# Nanobody mutations at the surface of a DUF4258 domain-containing protein

The surface covered by the nanobody (VHH) comprised several strands, their neighbouring loops and the end of a helix in a DUF4258 domain-containing protein from a Syntrophomonadaceae bacterium. All structures and effects on binding described here were computed, and none was measured.

Target sequence: MDIVVSQHAIKRYRKRTFSFDQSDQEVEALLANVVQKGQILSRRPGDVWELKYRDSYVVVDIDIDSDKVTVITFLGDQVYRRWAKKKEIMPRYVPRKVAR

Starting nanobody: EVQLVESGGGLVQPGGSLRLSCTTSTSVSKFDRTGWYRQAPGKQRELVASIYSSGSTNYADSMKGRFTISRDNARNTVFLEMNNLTTEDTAVYYCNAAVRLYSDIEADYWGQGTQVTVSS

Computed backbone of the complex, before any changes:
Amino acid sequence: MDIVVSQHAIKRYRKRTFSFDQSDQEVEALLANVVQKGQILSRRPGDVWELKYRDSYVVVDIDIDSDKVTVITFLGDQVYRRWAKKKEIMPRYVPRKVAR
Amino acid sequence: EVQLVESGGGLVQPGGSLRLSCTTSTSVSKFDRTGWYRQAPGKQRELVASIYSSGSTNYADSMKGRFTISRDNARNTVFLEMNNLTTEDTAVYYCNAAVRLYSDIEADYWGQGTQVTVSS
Repeated sequence: MDIVVSQHAIKRYRKRTFSFDQSDQEVEALLANVVQKGQILSRRPGDVWELKYRDSYVVVDIDIDSDKVTVITFLGDQVYRRWAKKKEIMPRYVPRKVAR
Repeated sequence: EVQLVESGGGLVQPGGSLRLSCTTSTSVSKFDRTGWYRQAPGKQRELVASIYSSGSTNYADSMKGRFTISRDNARNTVFLEMNNLTTEDTAVYYCNAAVRLYSDIEADYWGQGTQVTVSS
């Protein structure tokens, strides 16, 4: 399958890891690696899939007919994801320690 | 959106036959593997039969030539022909399809299931 990384996923990667010194191409390669070496965690509504590789979590769209996998977004690392699950009882801002 | 829809389940007497169908919303030839699983009450889901994109088939040992899996790519359909049915074949039968993303990574798609009941 061909792997495509969206600009949205690149933006989310930078925001959620605070990694602003990497090129688009470097971030694309890091996110594509989740598809190449990761594992499927779950299927989400809307025919999208959650994947993980090490501490990187992404959502992908699988287009079987066009033989294409698109990385739609970057969910964050394990620390960020645990914080986001708890934020229903917290203020709207992200804690400093989720920053790299 | 990929959907798998089973049909052909129902009530049948012991020794009888049924043919299950699974229609895919996308081209069935695009899957690396399609097949059938079943789950009887109180038991774990188990493999019944698989057909690979190559045309190779795999059957669980307990089916012993009673069941035949086939694929019709033009109709986007996978079939399970079940012969000489017994009460032990009573279960919900699920269609499954898998696509390989990379090397050892597969995305599995499941149908909602069709009930097969073998009873006098």

Residues were numbered sequentially along each chain, without an antibody numbering scheme. Initially, the binder's CDR1 loop lay against target Ile64 and Asp65, and its N-terminus met target Arg43 and Asp47. Its CDR3 loop spanned a largely nonpolar stretch including target Met1, Ile40, Trp49 and Ile62. Each round mutated the working design, the best binder to that point, and was compared with it.

## Round 1: Thr26 to His

With Thr26 to His in CDR1, the binder likely ranked above the starting design in predicted binding. Threonine had hydrogen-bonded to target Asp65, whereas histidine rested against target Ile64. Binder Val2 also gained contact with Ile64, while binder Tyr109 lost it. Covering this nonpolar side chain may have been worth more than the hydrogen bond. His26 was carried forward.

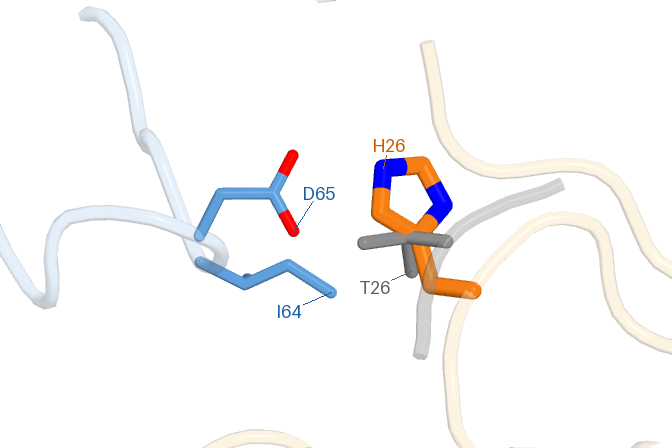
Thr26 to His beside target Ile64 and Asp65, with the old side chain gray, the new one orange and target residues blue. The close-ups each come from a single predicted structure, whose polar contacts are dashed; some don't hold up in repeat predictions, and the text doesn't count them.

## Round 2: Leu101 to Asp and Tyr102 to Asp

The variant with Leu101 to Asp and Tyr102 to Asp was predicted to bind far less strongly, and no reliable complex was obtained. In CDR3, Leu101 had touched target Ile62 and formed a backbone hydrogen bond with target Met1, while Tyr102 had met target Gln36. Burying carboxylates on this largely nonpolar surface was presumably costly, although the mutations' effects could not be separated. Neither was kept.

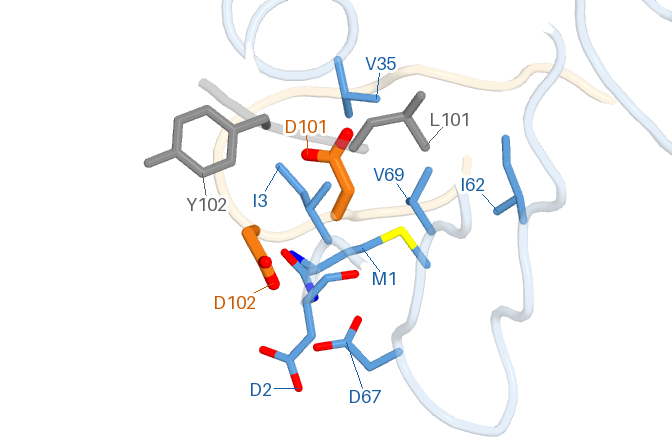
Leu101 to Asp and Tyr102 to Asp, overlaid on the earlier pose near target Met1, Ile3, Val35 and Ile62.

## Round 3: Phe31 to His

Modeling suggested that, upon mutation of Phe31 to His, the binder lost much of its affinity. Phe31 in CDR1 had lain against target Ile64, and the variant could not be placed with confidence. The smaller, more polar ring may have covered Ile64 poorly or altered the loop's shape. Phe31 stayed.

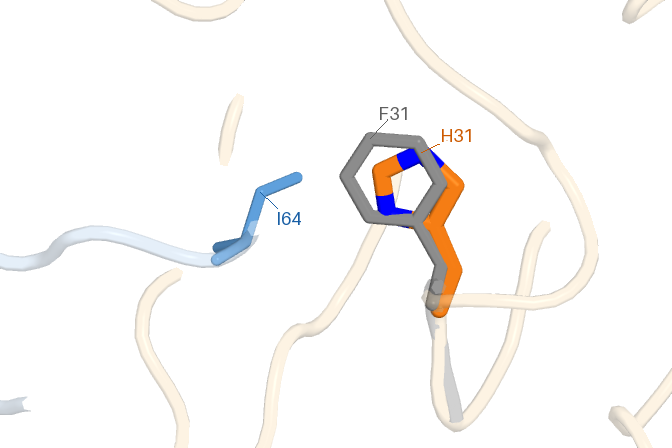
Phe31 to His, overlaid on the earlier pose beside target Ile64.

## Round 4: Ala107 to Ile

The predicted affinity conferred by Ala107 to Ile trailed that of the working design. Alanine in CDR3 had touched target Trp49, and isoleucine additionally reached target Ile40 and Ile62. Binder Tyr109 gained a hydrogen bond to target Asp47, but binder Glu1 left that residue and the Val2 backbone lost its hydrogen bonds to target Arg43 and Asp47. The added bulk may have displaced the binder's N-terminus, and alanine was retained.

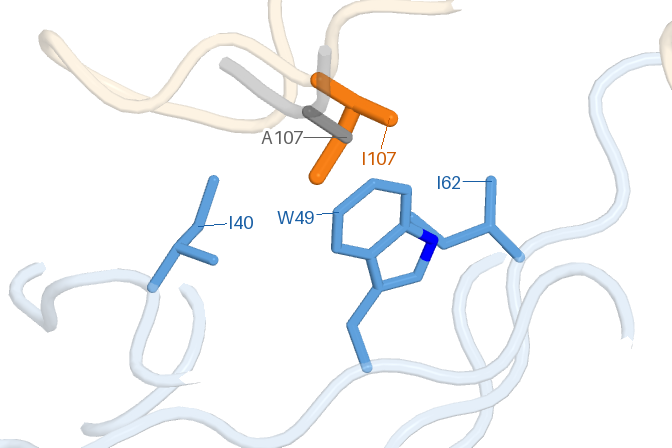
Ala107 to Ile among target Ile40, Trp49 and Ile62.

## Round 5: Ile105 to Arg

If Ile105 were mutated to Arg, binding would be expected to stay about the same. Isoleucine in CDR3 had contacted target Gly38 and Ile40. Arginine gave up Ile40, lay along target Lys37 and Gly38, and hydrogen-bonded to the target backbone at Val35, Gln36 and Gly38. These bonds at the helix end may merely have offset the lost nonpolar contact. The working design was unchanged.

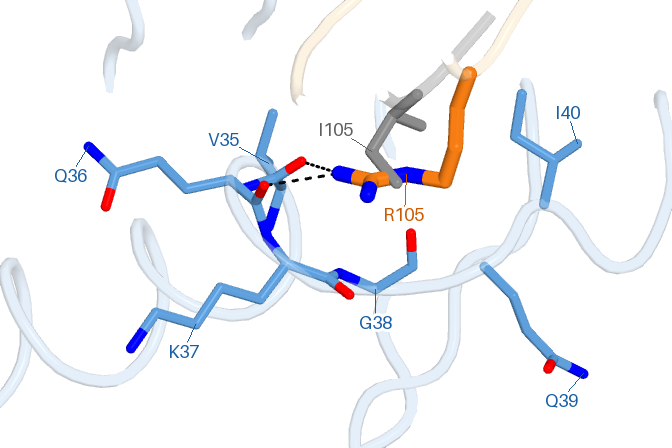
Ile105 to Arg beside target Val35 through Ile40.

## Round 6: Ile105 to Met

Were the binder to take on Ile105 to Met, the predicted result would be an improvement in binding. Methionine preserved the contacts with target Gly38 and Ile40 and added Val35, Gln39 and Leu51. Nearby, binder Leu101 settled against target Met1, and binder Tyr102 gained contact with target Val35 and a hydrogen bond to the Met1 backbone. The flexible, nonpolar chain may have helped this part of CDR3 seat more closely. Met105 joined the working design.

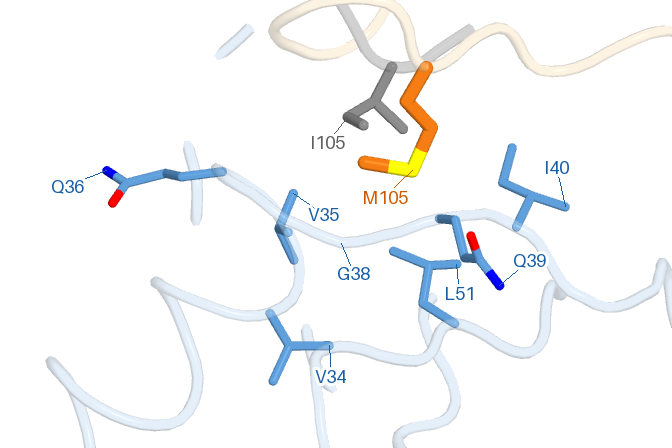
Ile105 to Met near target Val35, Gly38, Gln39, Ile40 and Leu51.

## Round 7: Leu101 to Tyr

With Leu101 to Tyr, the binder likely ranked far below the working design in modelled binding. Leucine had fitted against target Met1 and Ile62, but tyrosine yielded no dependable binding mode. A rigid ring with a polar tip was perhaps too much for a site suited to an aliphatic side chain. Leu101 remained.

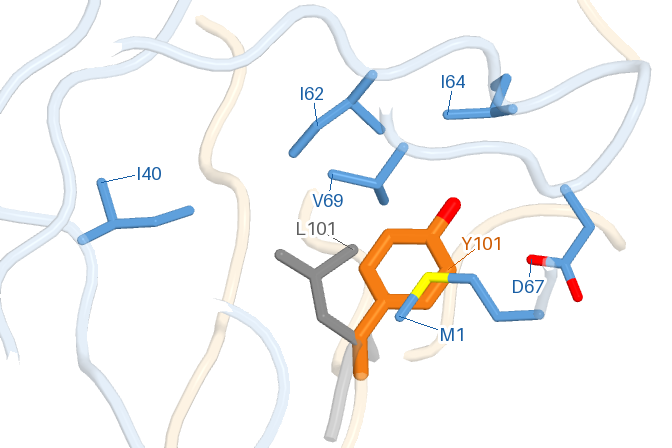
Leu101 to Tyr near target Met1, Ile40, Ile62 and Val69.

## Round 8: Tyr109 to Phe

The Tyr109 to Phe variant was predicted to bind less strongly and was not kept. Tyrosine in CDR3 had lain against target Arg43 and Trp49. Phenylalanine held Trp49 and touched target Asp47 and Ile64, but left Arg43, which also lost its hydrogen bond to the binder's Val2 backbone. The hydroxyl may therefore have helped position the ring beside Arg43.

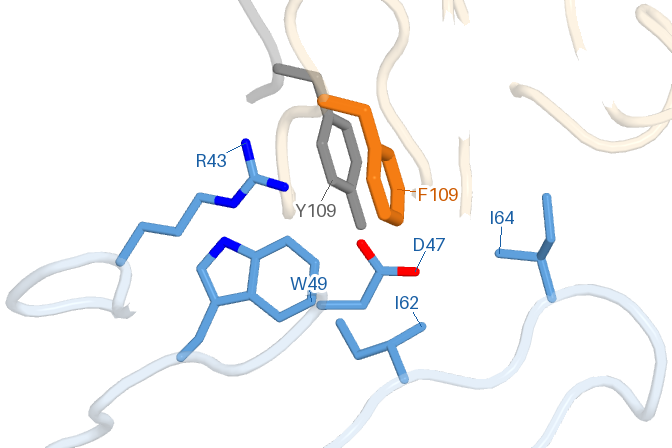
Tyr109 to Phe near target Arg43, Asp47, Trp49 and Ile64.

## Round 9: Ala107 to Phe and Tyr109 to Asp

Modeling suggested that, upon mutation of Ala107 to Phe and Tyr109 to Asp, affinity fell sharply, leaving no credible complex. Both original residues had contacted target Trp49, and Tyr109 had also met target Arg43. Crowding at position 107, loss of the ring at 109, or both could have been responsible. The pair was discarded.

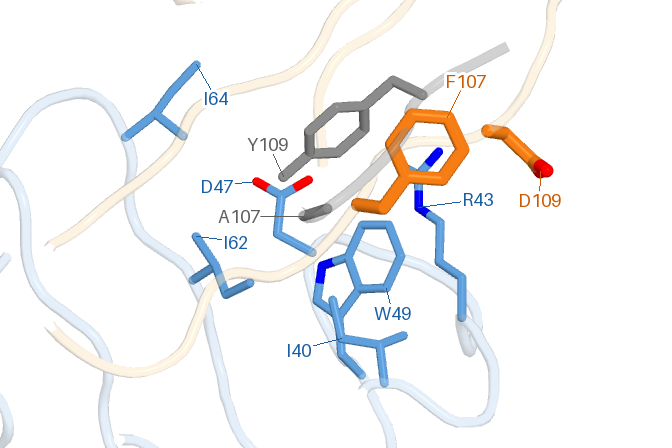
Ala107 to Phe and Tyr109 to Asp, overlaid on the earlier pose near target Ile40, Arg43, Asp47 and Trp49.

## Round 10: Tyr102 to Gln and Glu106 to Ile

The computed affinity conferred by Tyr102 to Gln and Glu106 to Ile roughly equalled that of the working design. Glutamine reproduced tyrosine's hydrogen bond to the target Met1 backbone and its contacts with target Ile3, Val35 and Gln36, suggesting that a ring was dispensable there. CDR3 position 106 only grazed target Ile40 in either form, and binder Lys30 lost contact with target Ile64. Neither mutation was adopted.

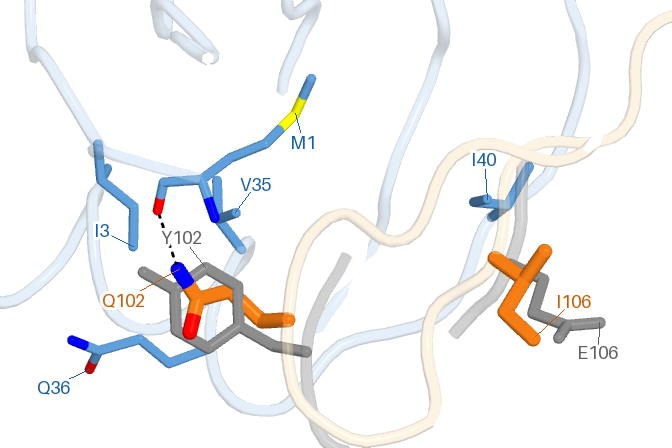
Tyr102 to Gln and Glu106 to Ile near target Met1, Ile3, Val35, Gln36 and Ile40.

## Round 11: Lys30 to Tyr and Tyr102 to Asn

If Lys30 were mutated to Tyr and Tyr102 to Asn, predicted binding would be severely compromised. In CDR1, Tyr30 touched target Ile64 and Asp65 but lacked lysine's hydrogen bond to the Asp65 backbone. Asn102, perhaps too short to reach target Met1 and Ile3, bonded instead to the target backbone at Val35, Gln36 and Gly38. Binder Leu101 also lost contact with Met1, and binder Glu1 came close to the like-charged target Asp47. The loss could not be assigned to either mutation, and both were dropped.

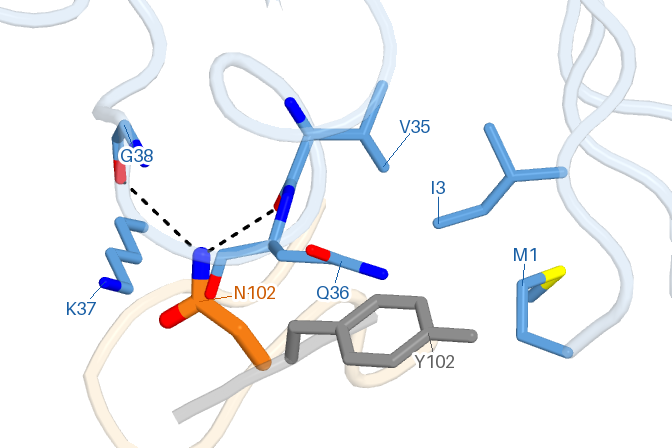
Tyr102 to Asn near target Met1, Ile3, Val35, Gln36 and Gly38.

## Round 12: His26 to Thr and Met105 to Asn

Were the binder to take on His26 to Thr and Met105 to Asn, a loss of binding would be expected. Thr26 traded target Ile64 for its original hydrogen bond to target Asp65, undoing the mutation favored in round 1. Asn105 bonded to the target Gly38 backbone and still touched Gln39 and Ile40, but no longer reached Val35 or Leu51. Reduced nonpolar contact at either position may have contributed. His26 and Met105 were retained.

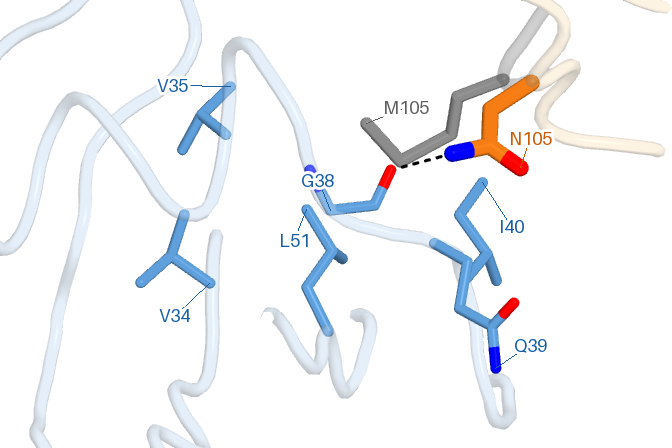
Met105 to Asn near target Val35, Gly38, Gln39, Ile40 and Leu51.

## Round 13: Tyr109 to His

With Tyr109 to His, the binder likely ranked far below the working design in computed binding. Histidine kept the contact with target Trp49 but not with target Arg43, whose hydrogen bond to the binder's Val2 backbone again disappeared. The smaller ring seemed unable to span both residues, and it was not kept.

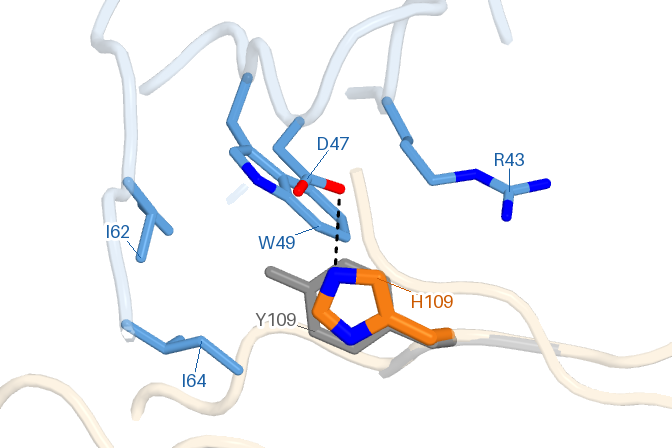
Tyr109 to His near target Arg43, Asp47 and Trp49.

## Round 14: Val99 to Asp and Asp108 to Arg

The variant with Val99 to Asp and Asp108 to Arg was expected to bind much less strongly, and its position on the target was unresolved. In CDR3, Val99 had contacted target Ile64, while Asp108 had only brushed target Trp49. A charge placed against Ile64 was a plausible cause, but the reversal at 108 could also have disturbed the loop. Both were set aside.

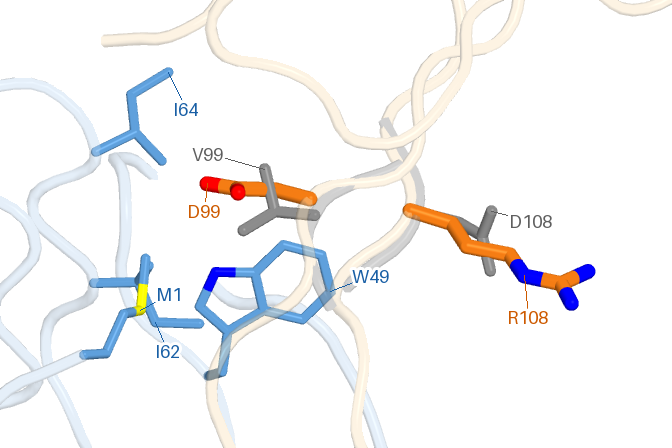
Val99 to Asp and Asp108 to Arg, overlaid on the earlier pose near target Met1, Trp49, Ile62 and Ile64.

## Round 15: Ala107 to Leu

Modeling suggested that, upon mutation of Ala107 to Leu, the binder lost affinity. Like isoleucine, leucine extended beyond target Trp49 to Ile40 and Ile62, and binder Tyr109 gained a hydrogen bond to target Asp47. Meanwhile, binder Val2 lost its backbone bond to Asp47, and binder Leu101 left Ile62. Extra bulk again appeared to disturb other contacts, so Ala107 stayed.

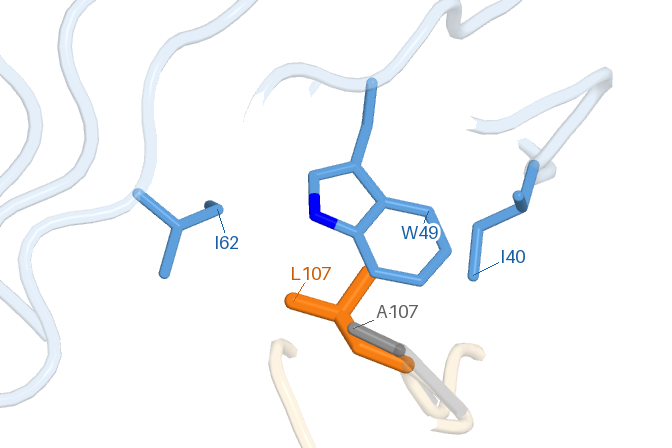
Ala107 to Leu among target Ile40, Trp49 and Ile62.

## Round 16: Tyr109 to Asn

The predicted affinity conferred by Tyr109 to Asn fell far short of that of the working design. Asparagine hydrogen-bonded to target Arg43 but abandoned target Trp49, and the binder's Val2 backbone lost its bond to Arg43. A small polar group apparently could not replace the broad aromatic surface. Tyr109 was retained.

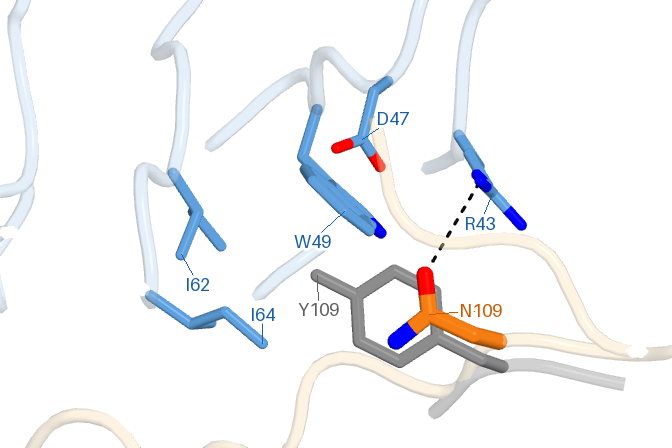
Tyr109 to Asn near target Arg43, Asp47 and Trp49.

## Round 17: Lys30 to Asn and Tyr102 to Ile

If Lys30 were mutated to Asn and Tyr102 to Ile, binding would be expected to weaken. Asn30 still touched target Ile64 and bonded to target Asp65, though no longer through that residue's backbone. Ile102 kept target Ile3 and Gln36 but lost Val35 and, having no polar group, the hydrogen bond to target Met1. Either mutation could have accounted for the decline, and neither was kept.

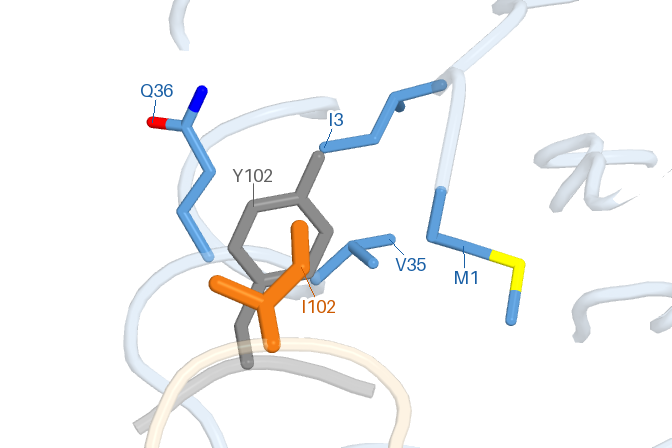
Tyr102 to Ile near target Met1, Ile3, Val35 and Gln36.

## Round 18: His26 to Arg and Met105 to Val

Were the binder to take on His26 to Arg and Met105 to Val, the modelled result would be stronger binding. Arg26 preserved the contact with target Ile64 and added a salt bridge to target Asp65. Val105 gave up methionine's broad contacts and touched only target Lys37. Binder Leu101 exchanged side-chain contact with target Met1 for a backbone hydrogen bond and reached target Val35 and Val69, while binder Tyr102 lost Val35 and its bond to Met1. The salt bridge or the reseating of Leu101 could have explained the gain, but neither mutation was tested alone. Both were carried forward.

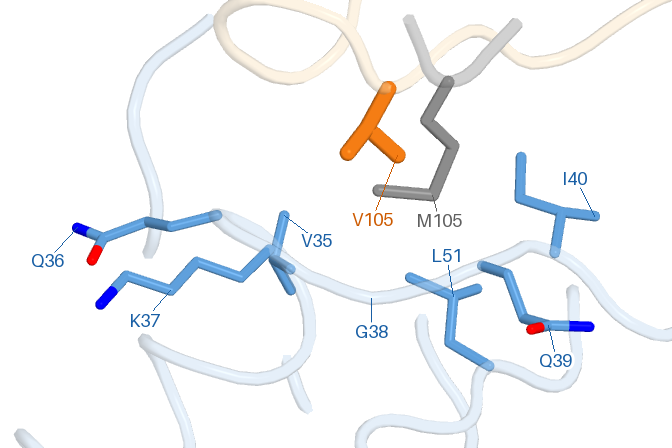
Met105 to Val near target Val35, Lys37, Gly38, Ile40 and Leu51.

## The final design

The best design overall came from round 18 and differed from the start by Thr26 to Arg and Ile105 to Val. It was predicted to bind far better than the starting nanobody, with moderate confidence in the modelled interface.

Final nanobody: EVQLVESGGGLVQPGGSLRLSCTTSRSVSKFDRTGWYRQAPGKQRELVASIYSSGSTNYADSMKGRFTISRDNARNTVFLEMNNLTTEDTAVYYCNAAVRLYSDVEADYWGQGTQVTVSS

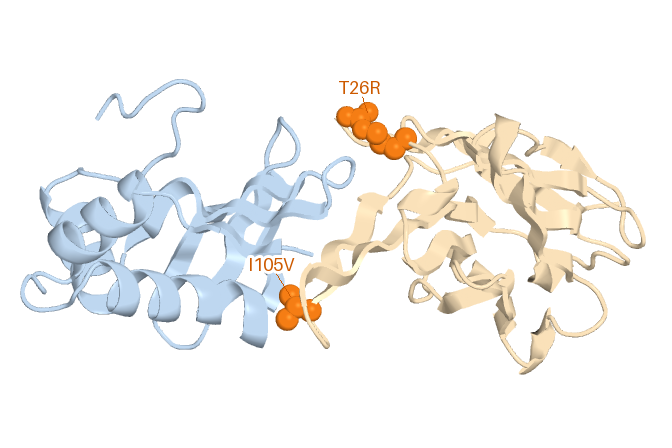
The final complex, with the target pale blue, the binder pale orange and side chains that differ from the start as orange spheres.

## What the predictions favored on this target

The predictions favored nonpolar coverage of target Ile64, Ile62 and Trp49 by closely fitting side chains. Single mutations supported binder Phe31 against Ile64, Leu101 against Ile62, a small Ala107 against Trp49, and Tyr109 spanning Trp49 and Arg43. Binder Val99 and Lys30 also lay against Ile64, but were changed only in pairs. At binder position 26, the preferred side chains reached Ile64, with arginine also pairing with target Asp65.

Binder position 102 appeared to suit a long side chain with a polar tip, such as tyrosine or glutamine. Position 105 was more permissive: methionine was favored over isoleucine, arginine was tolerated, and valine served alongside Arg26.

The predictions argued against a more polar ring at binder position 31, tyrosine at 101, added bulk at 107 and every tested replacement of Tyr109. Aspartate on the nonpolar face of CDR3 was also disfavored, though only in paired mutations. New contacts did not ensure better predicted binding, particularly when they came at the expense of the hydrogen bonds between the binder's Val2 backbone and target Arg43 and Asp47.